This site, on a T9SS type A sorting domain-containing protein from Ignavibacteriota, asks a binder to cover greasy and charged groups at once. Leucine, isoleucine, valine and aromatic side chains from a helix, several strands and their loops lie alongside lysines and exposed backbone, and any polar group that gets buried needs a partner in place of water. The structures and binding effects described here are presumably reasonable guesses from a predictive model, and none has been measured.

Target sequence: MVAGFEQINEQAIRDTLASRCLNWLSENVVGIDDQGSLPLAFDLKQNYPNPFNPSTKIAFTLSEKSLTTLKVYDILGNEIITLINEEKPAGTYEVNFDASKLSSGVYLYKLQSNGLVQTRKMLMLK

Starting binder: SDEEDEDEEILLSYLPQFERRAEQIRRNPRGISRESREMFLDSLRIILDELEARRARRRARAARRQ

A model of the two together, with the target as the first chain:
């Protein structure tokens, strides 16, 4: 559909995506309770700078030794790059991300370790 | 006017792409990995939540004008 009614198109897209996709997500996700009660040691920080051009730093902390992944995705869920995929001890970390070969836009970065997951968005503006 | 409106315009510009991607996944679920599908849904949730929060703030501002 070509937009000549931008507000109408936005609402229709929201309603369609919400009803079709959220039902699937609800069925496949077991509730993870306790986000507010987690120890301070597992934390994915907002990238800095944000917005960025073309490089930014992503900081995170881990509470215990575990296989850890940090991956970047485009806004449609396609994986762009894996920044970390290795066992890491508990500690504080910082990783550079260089988006010089990417288009301006919103990207997601996801930290996963020891069954814990956090995801954040970042904005690249050339 | 302010940075919030510019950021919202960027988010809104993605909605047609989300709709097309959702339809592609519905028609051919084996054409995408489970991880990519889950990330697509997470991304959609994040964006829709942000847009709804912005809409709520606009409604609150409009109500104060009354």
């Amino acid at each position: 559909m070509v937009a000549g009614f931008e507000q109408i198109n936005e609402q229709a897209i929201r309603d369609t995506l919400a009803s079709r996709c959220l039902n699937w997500l609800s069925e496949n996700v077991v509730g993870i309770d306790d986000q507010g009660s987690l120890p301070l040691a597992f934390d994915l920080k907002q990238n800095y700078p944000n917005p960025f051009n073309p490089s930014t730093k992503i900081a995170f902390t881990l509470s215990e030794k575990s296989l850890t992944t940090l991956k970047v995705y485009d806004i449609l869920g396609n994986e762009i790059i894996t920044l970390i995929n290795e066992e890491k001890p508990a500690g504080t970390y910082e990783v550079n991300f260089d988006a010089s070969k990417l288009s301006s836009g919103v990207y997601l970065y996801k930290l996963q370790s020891n069954g814990l997951v956090q995801t954040r968005k970042m904005l690249m503006l050339k | 006017s302010d940075e919030e409106d510019e950021d919202e315009e960027i988010l809104l510009s993605y909605l047609p792409q989300f709709e097309r991607r959702a339809e592609q996944i519905r028609r051919n679920p084996r054409g995408i990995s489970r991880e990519s599908r889950e990330m697509f849904l997470d991304s959609l949730r994040i964006i829709l939540d942000e847009l709804e929060a912005r809409r709520a703030r606009r409604r609150a501002r409009a109500a104060r004008r009354q």

The binder is a 66-residue miniprotein that meets the target with two helices. Each variant is made from, and compared with, the best design so far, called the working design. Mutations are always in the binder, and residues of the target are labelled as such.

L12→H replaces a leucine in the first helix that rests against target E10. The change is predicted to be harmless, with no real gain, and is not kept. Histidine finds no lasting partner and the binder shifts, gaining contacts with target G77 and I75 while losing those with target L25 and C21. The leucine's contact appears dispensable.

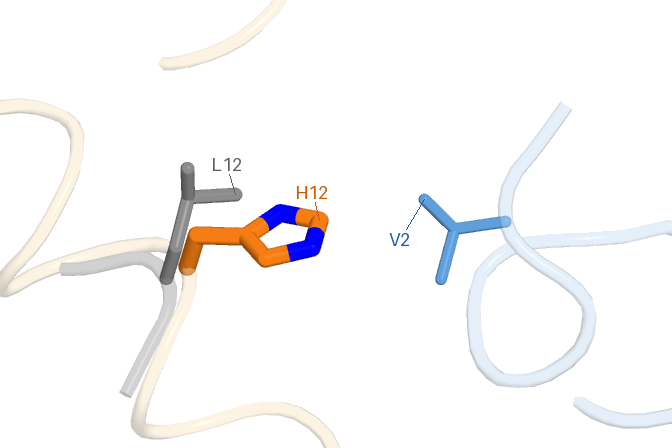
L12→H near target V2, with the old binder laid onto the new pose and, as in all close-ups, the old side chain gray, the new one orange and target residues blue. Only one of the repeated predictions is pictured each time, with dashes for its possible hydrogen bonds; the text goes by what most predictions agree on, which may be fewer bonds.

D42→M alters a second-helix aspartate that has no regular contact with the target. Predicted binding stays about the same, and the aspartate is retained. Methionine lies against target T119, while binder E35 gains a salt bridge to target K110, but these additions evidently count for little.

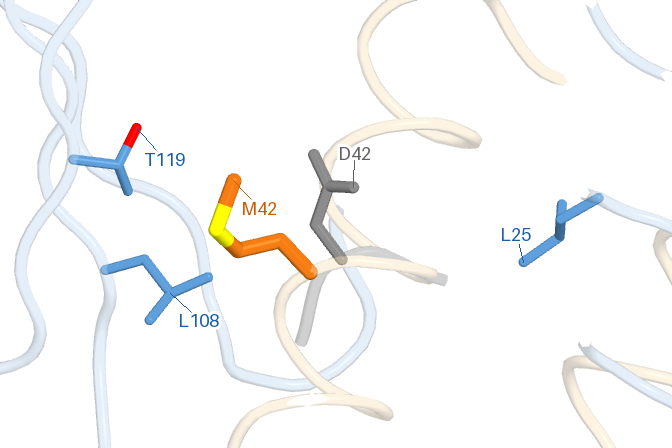
D42→M with target L25, L108 and T119.

M39→Y/F40→L changes neighbours in the second helix: M39 sits against target Y73, G77 and L108, and F40 against target L76. This variant is predicted to bind far more weakly and is dropped. The model cannot place it with confidence, so no new contacts can be described. A rigid tyrosine may not fit where methionine does, or leucine may cover less than phenylalanine; the two effects cannot be separated here.

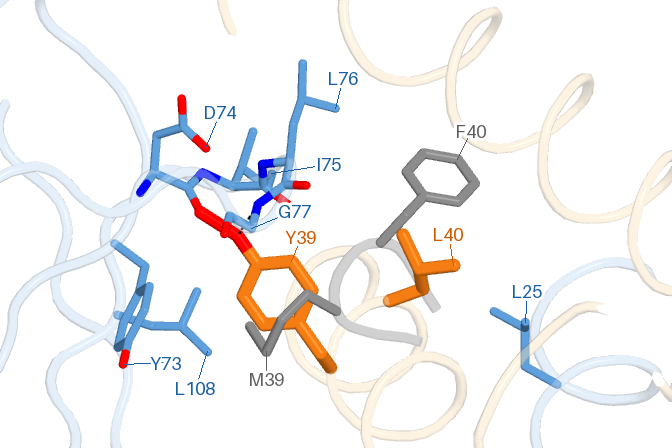
M39→Y/F40→L with target Y73, I75, L76, G77 and L108.

R37→L removes a positive charge from a second-helix position that makes no consistent target contact. It comes out behind in the prediction and is discarded. Leucine finds no partner either, so the contacts do not explain the loss.

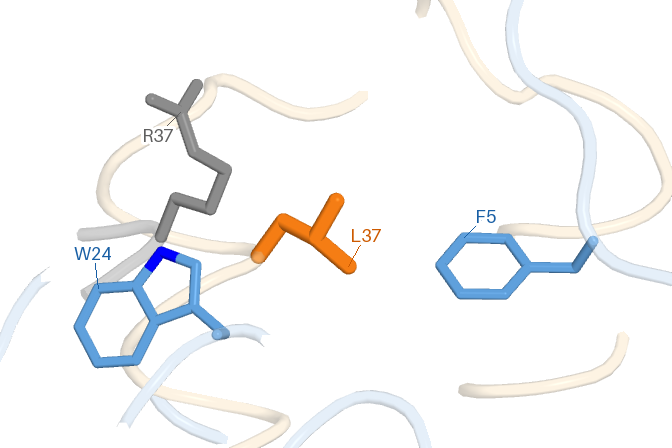
R37→L with target F5 and W24.

I47→L swaps one isomer for another where the second helix touches target I75. The swap is predicted to be harmful, and isoleucine stays. Leucine makes no stable contact with the target. It branches one carbon farther from the backbone, which suggests that shape matters here beyond hydrophobicity alone.

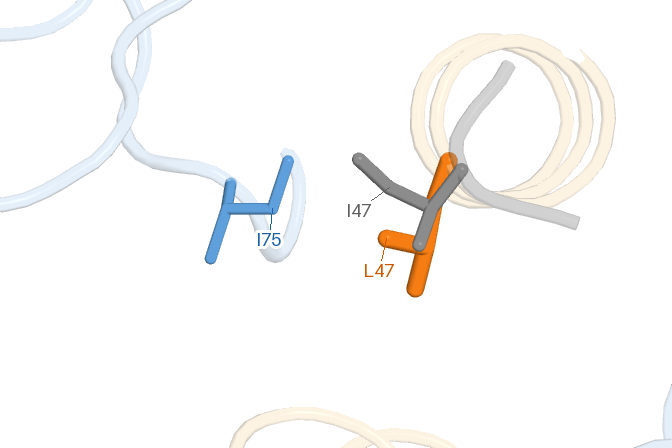
I47→L with target I75.

L44→Y puts an aromatic ring in place of a second-helix leucine that lies against C21 of the target's helix. The variant is predicted to bind more weakly and is set aside. Its position on the target is uncertain, but a long side chain with a polar tip may be hard to accommodate between the helices.

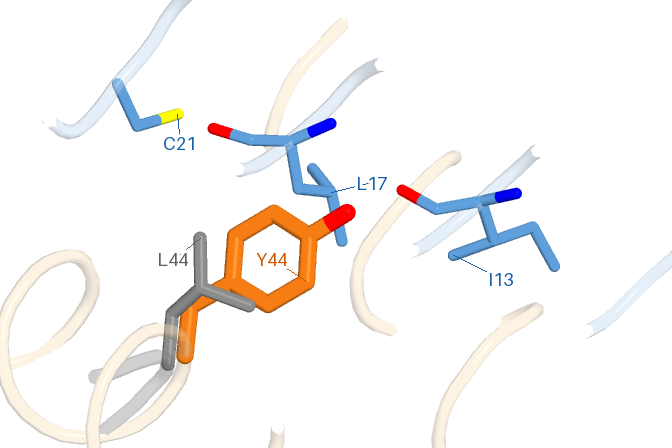
L44→Y, overlaid on the working design's pose, with target L17, C21 and I13.

M39→W changes only the methionine nestled against target Y73, G77 and L108. It comes out far behind in the prediction and is not kept. No reliable binding arrangement emerges. Together with the tyrosine-containing variant, this suggests that the space suits a slender, flexible chain better than a bulky ring.

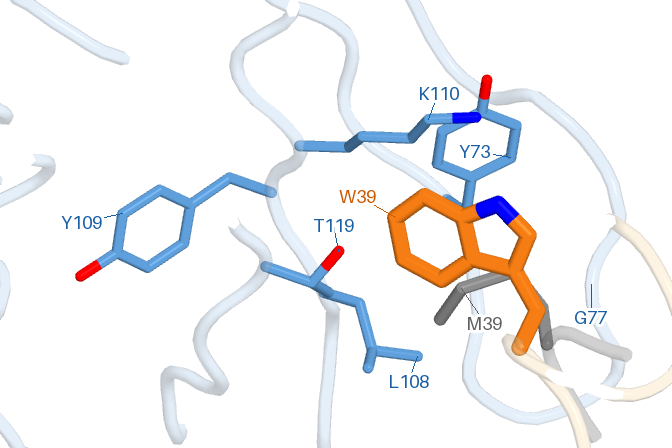
M39→W with target Y73, G77, L108 and K110.

In L41→F/L51→I, both in the second helix, L41 starts against target W24 and L25, whereas L51 has no regular partner. The pair is predicted to be harmless but no improvement, so neither is adopted. F41 only grazes target R20, and I51 stays out of contact. The binder shifts, bringing its L48 onto target L17 and taking its L44 off target C21, perhaps an even trade.

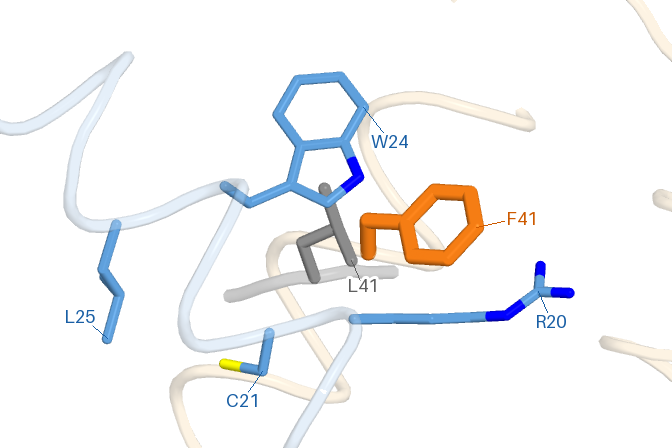
L41→F with target R20, C21, W24 and L25.

P16→E replaces a proline within the first helix that has no steady hold on the target. The mutation is predicted to be very harmful and is rejected. The variant cannot be docked confidently, and no direct contact accounts for the loss. Proline tends to bend a helix, and that bend might help position the interface residues nearby.

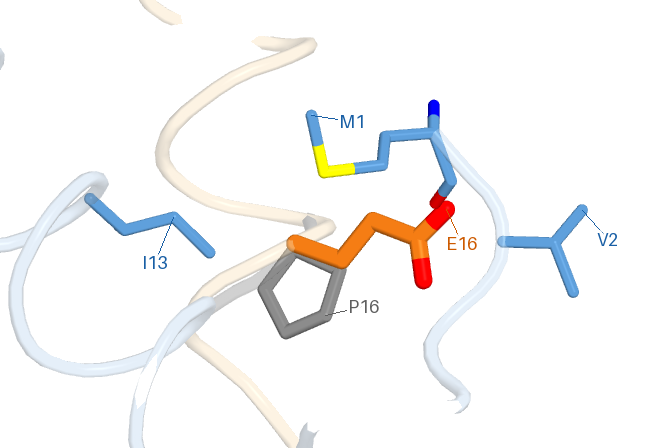
P16→E, overlaid on the working design's pose, with target M1, V2 and I13.

Y14→S/R55→L alters both helices. Y14 lies on target I75 and V106 and hydrogen-bonds to the V106 backbone; R55 hydrogen-bonds to target Q11 but sits near the like charge of target R14. The variant comes out level in the prediction and is not carried forward. S14 keeps only the I75 contact, and L55 brushes target E10. As the binder shifts, its D7 reaches target L123 and its I10 reaches target G105. These contacts and the relief of charge repulsion may offset the losses.

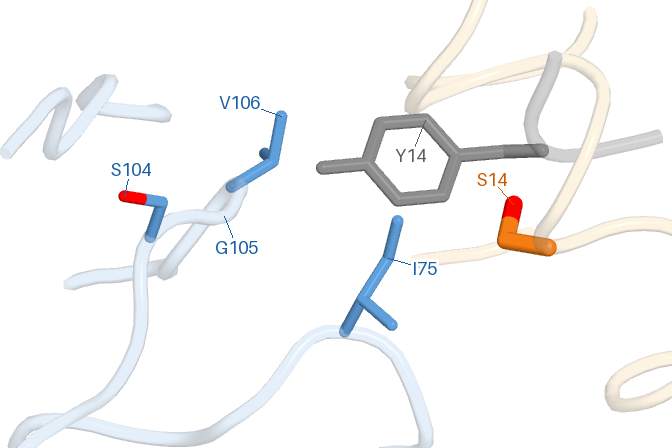
Y14→S with target I75, G105 and V106.

L12→N puts a small amide in place of the leucine touching target E10. Predicted binding is essentially unchanged, and the working design stands. Asparagine has no lasting contact, and the binder shifts so that its E19 and R26 meet target L17 and W24, respectively. As with histidine, position 12 seems not to need a hydrophobic residue.

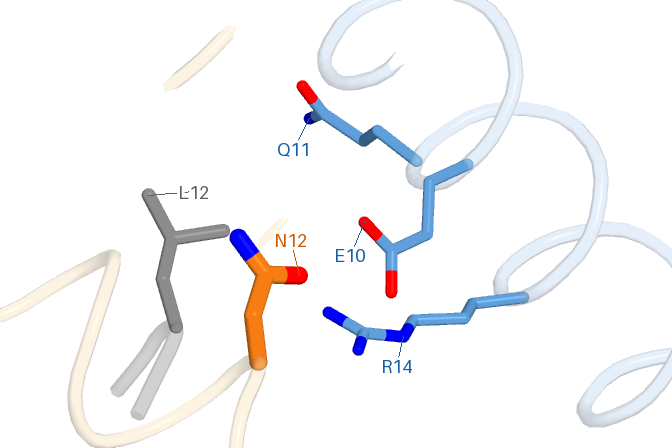
L12→N with target E10, Q11 and R14.

R21→G strips away a first-helix side chain that hydrogen-bonds to target N78. The variant is predicted to bind much more weakly and is abandoned. The model finds no convincing placement for it. Glycine both removes the link to the target's loop and tends to loosen a helix, and either could be responsible.

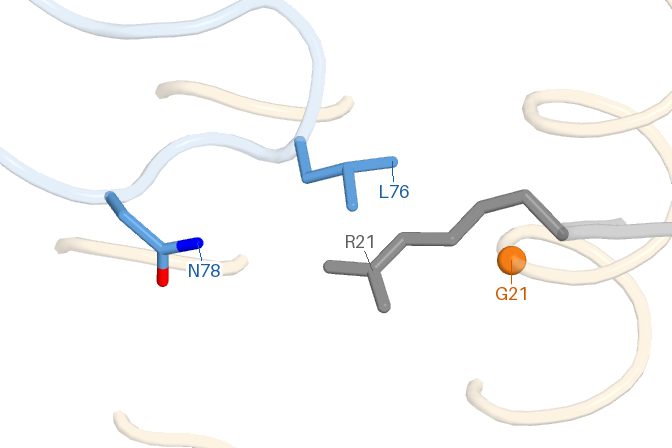
R21→G with target L76 and N78.

I47→Y enlarges the isoleucine that rests on target I75. It comes out behind in the prediction and is not retained. The bound arrangement is uncertain, but since leucine also falls short, this position probably prefers isoleucine's compact, β-branched shape.

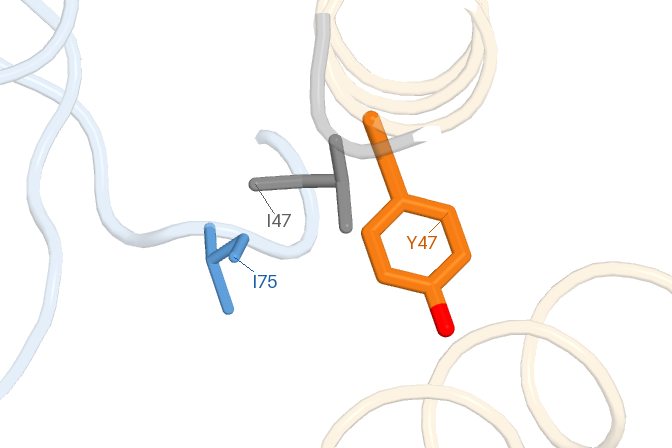
I47→Y with target I75.

E50→D shortens by one methylene a second-helix glutamate that has no regular target partner. The variant is predicted to bind far more tightly and becomes the working design. D50 lies against target K121 and forms a salt bridge with it. Binder S36 also gains a hydrogen bond to the backbone of target G77, and binder S43 settles against target I75 as binder I47 leaves it. With the charge unchanged, the likely advantage is geometric: the shorter, less mobile side chain holds its carboxylate where the lysine can pair with it.

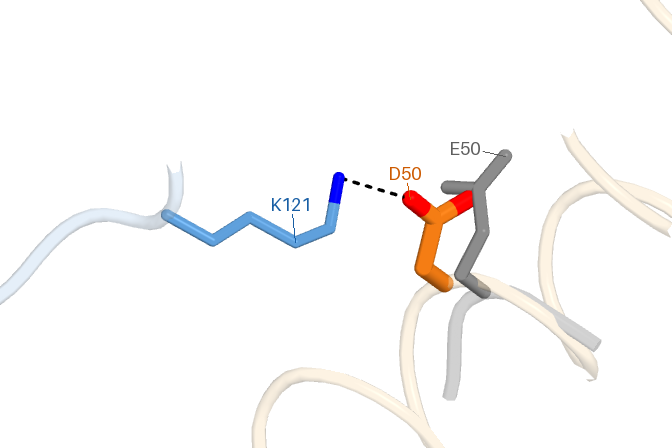
E50→D with target K121.

S43→G removes a second-helix serine that, in the new working design, hydrogen-bonds to the backbone of target I75 and touches target I75 and L108. The mutation is predicted to be harmful, so serine remains. Glycine makes only glancing contact with target L108, and binder L15 loses target R14. Serine probably works because it fits a close approach while satisfying a backbone group; glycine's flexibility may add to the cost.

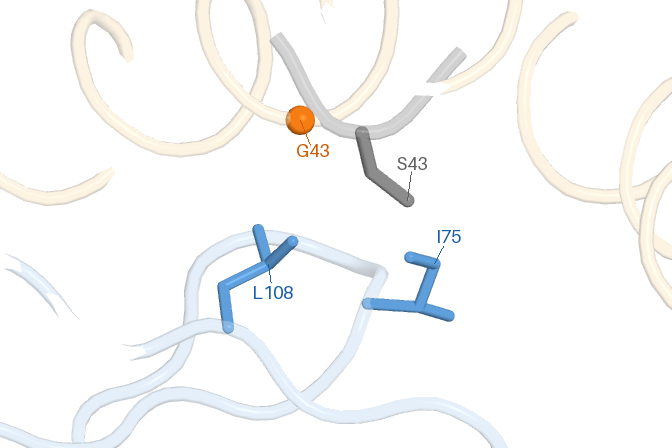
S43→G with target I75 and L108.

E23→A/R45→Q neutralizes a first-helix glutamate with no consistent contact and a second-helix arginine that lies against target L25. This variant is predicted to bind more weakly and is left behind. Neither new residue engages the target. Binder F18 and I47 gain contacts, but binder S36, M39 and L41 lose those with target G77, K110 and W24, respectively. Losing arginine's long aliphatic stem may matter, although neither mutation is tested alone.

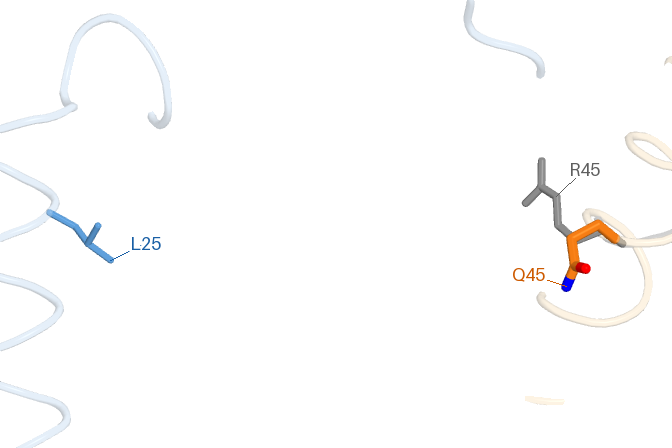
R45→Q with target L25.

L44→I moves the branch point of a leucine that now touches target L17 and C21. It comes out ahead in the prediction and joins D50 in the working design. Isoleucine contacts target L22 instead; binder E52 gains a salt bridge to target R14, while binder L48 loses target A18. Given the result with tyrosine, a compact aliphatic group seems to suit this spot, and β-branching may seat the two helices better.

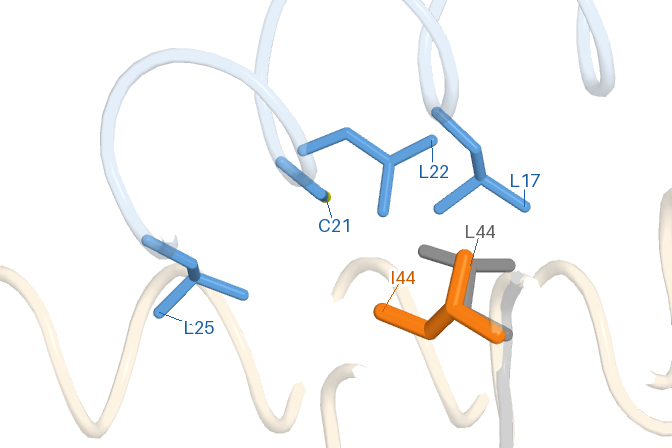
L44→I with target L17, C21, L22 and L25.

D7→I/D42→I replaces two aspartates, D7 in the first helix against target L123 and D42 in the second, just skimming target L108 and T119. The pair is predicted to be helpful, and both are carried forward. Each isoleucine keeps its predecessor's partners. Binder I47 gains target V106, while binder F18 loses target L17 and binder M39 loses target G77. Nonpolar side chains plausibly suit these leucine-bearing surfaces better than carboxylates do. However, methionine at 42 made no clear difference earlier, and neither isoleucine can be credited separately.

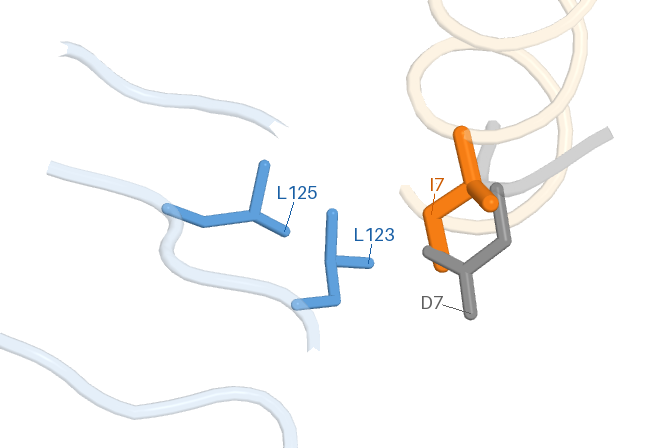
D7→I with target L123 and L125.

L15→Q makes polar a first-helix leucine that by now has no steady target contact. The change is predicted to be harmless without being helpful, and leucine is kept. The binder shifts, but glutamine also stays unengaged, consistent with a position that contributes little in this design.

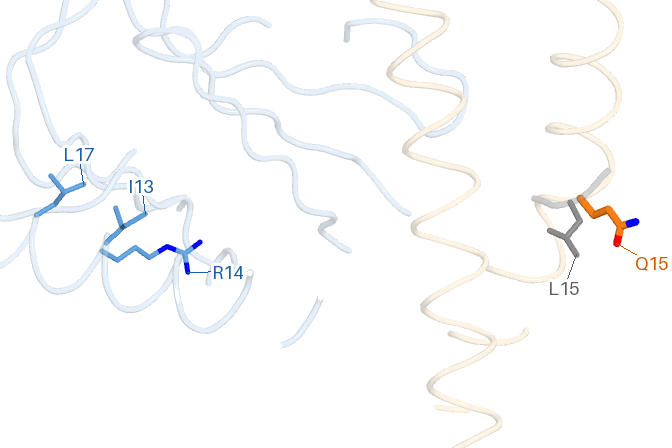
L15→Q with target I13, R14 and L17.

The best design overall carries D7→I/D42→I/L44→I/E50→D. It is predicted to bind far more tightly than the starting binder, and its interface is modelled with confidence.

Final binder: SDEEDEIEEILLSYLPQFERRAEQIRRNPRGISRESREMFLISIRIILDDLEARRARRRARAARRQ

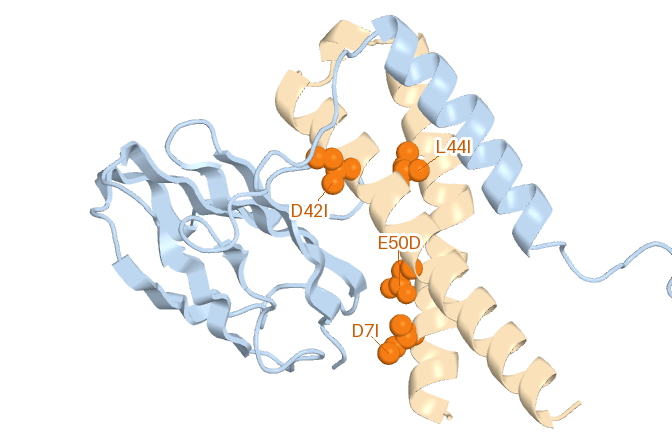
The whole final complex, with the target pale blue, the binder pale orange and the side chains that differ from the start as orange spheres.

The predictions favor a closely fitted hydrophobic interface secured by well-placed polar groups. Binder M39 supplies a flexible chain against target Y73, L108 and K110, and β-branched I47 meets target V106. Binder Y14, F18 and F40 cover the patch formed by target I75, L76 and V106, although their individual worth is not isolated. Binder L41 and L48 face the target's helix, where isoleucine is preferred at binder position 44 even though its own contact is not consistently seen. Isoleucines at binder positions 7 and 42 are favored as a pair.

Among polar groups, the clearest predicted preference is for a short acid at binder position 50, paired with target K121. The predictions also favor keeping binder S43 for the backbone of target I75 and binder R21 for target N78 and the L76 backbone. Binder E35, paired with target K71 and K110, and binder S36, bonded to the target G77 backbone, complete this network but are never varied.

The changes to avoid, by these predictions, are aromatic rings at binder positions 39, 44 and 47, leucine at 47, and glycine at 21 or 43. Binder P16 and R37 are best kept despite lacking direct contacts, whereas binder positions 12 and 15 tolerate polar residues.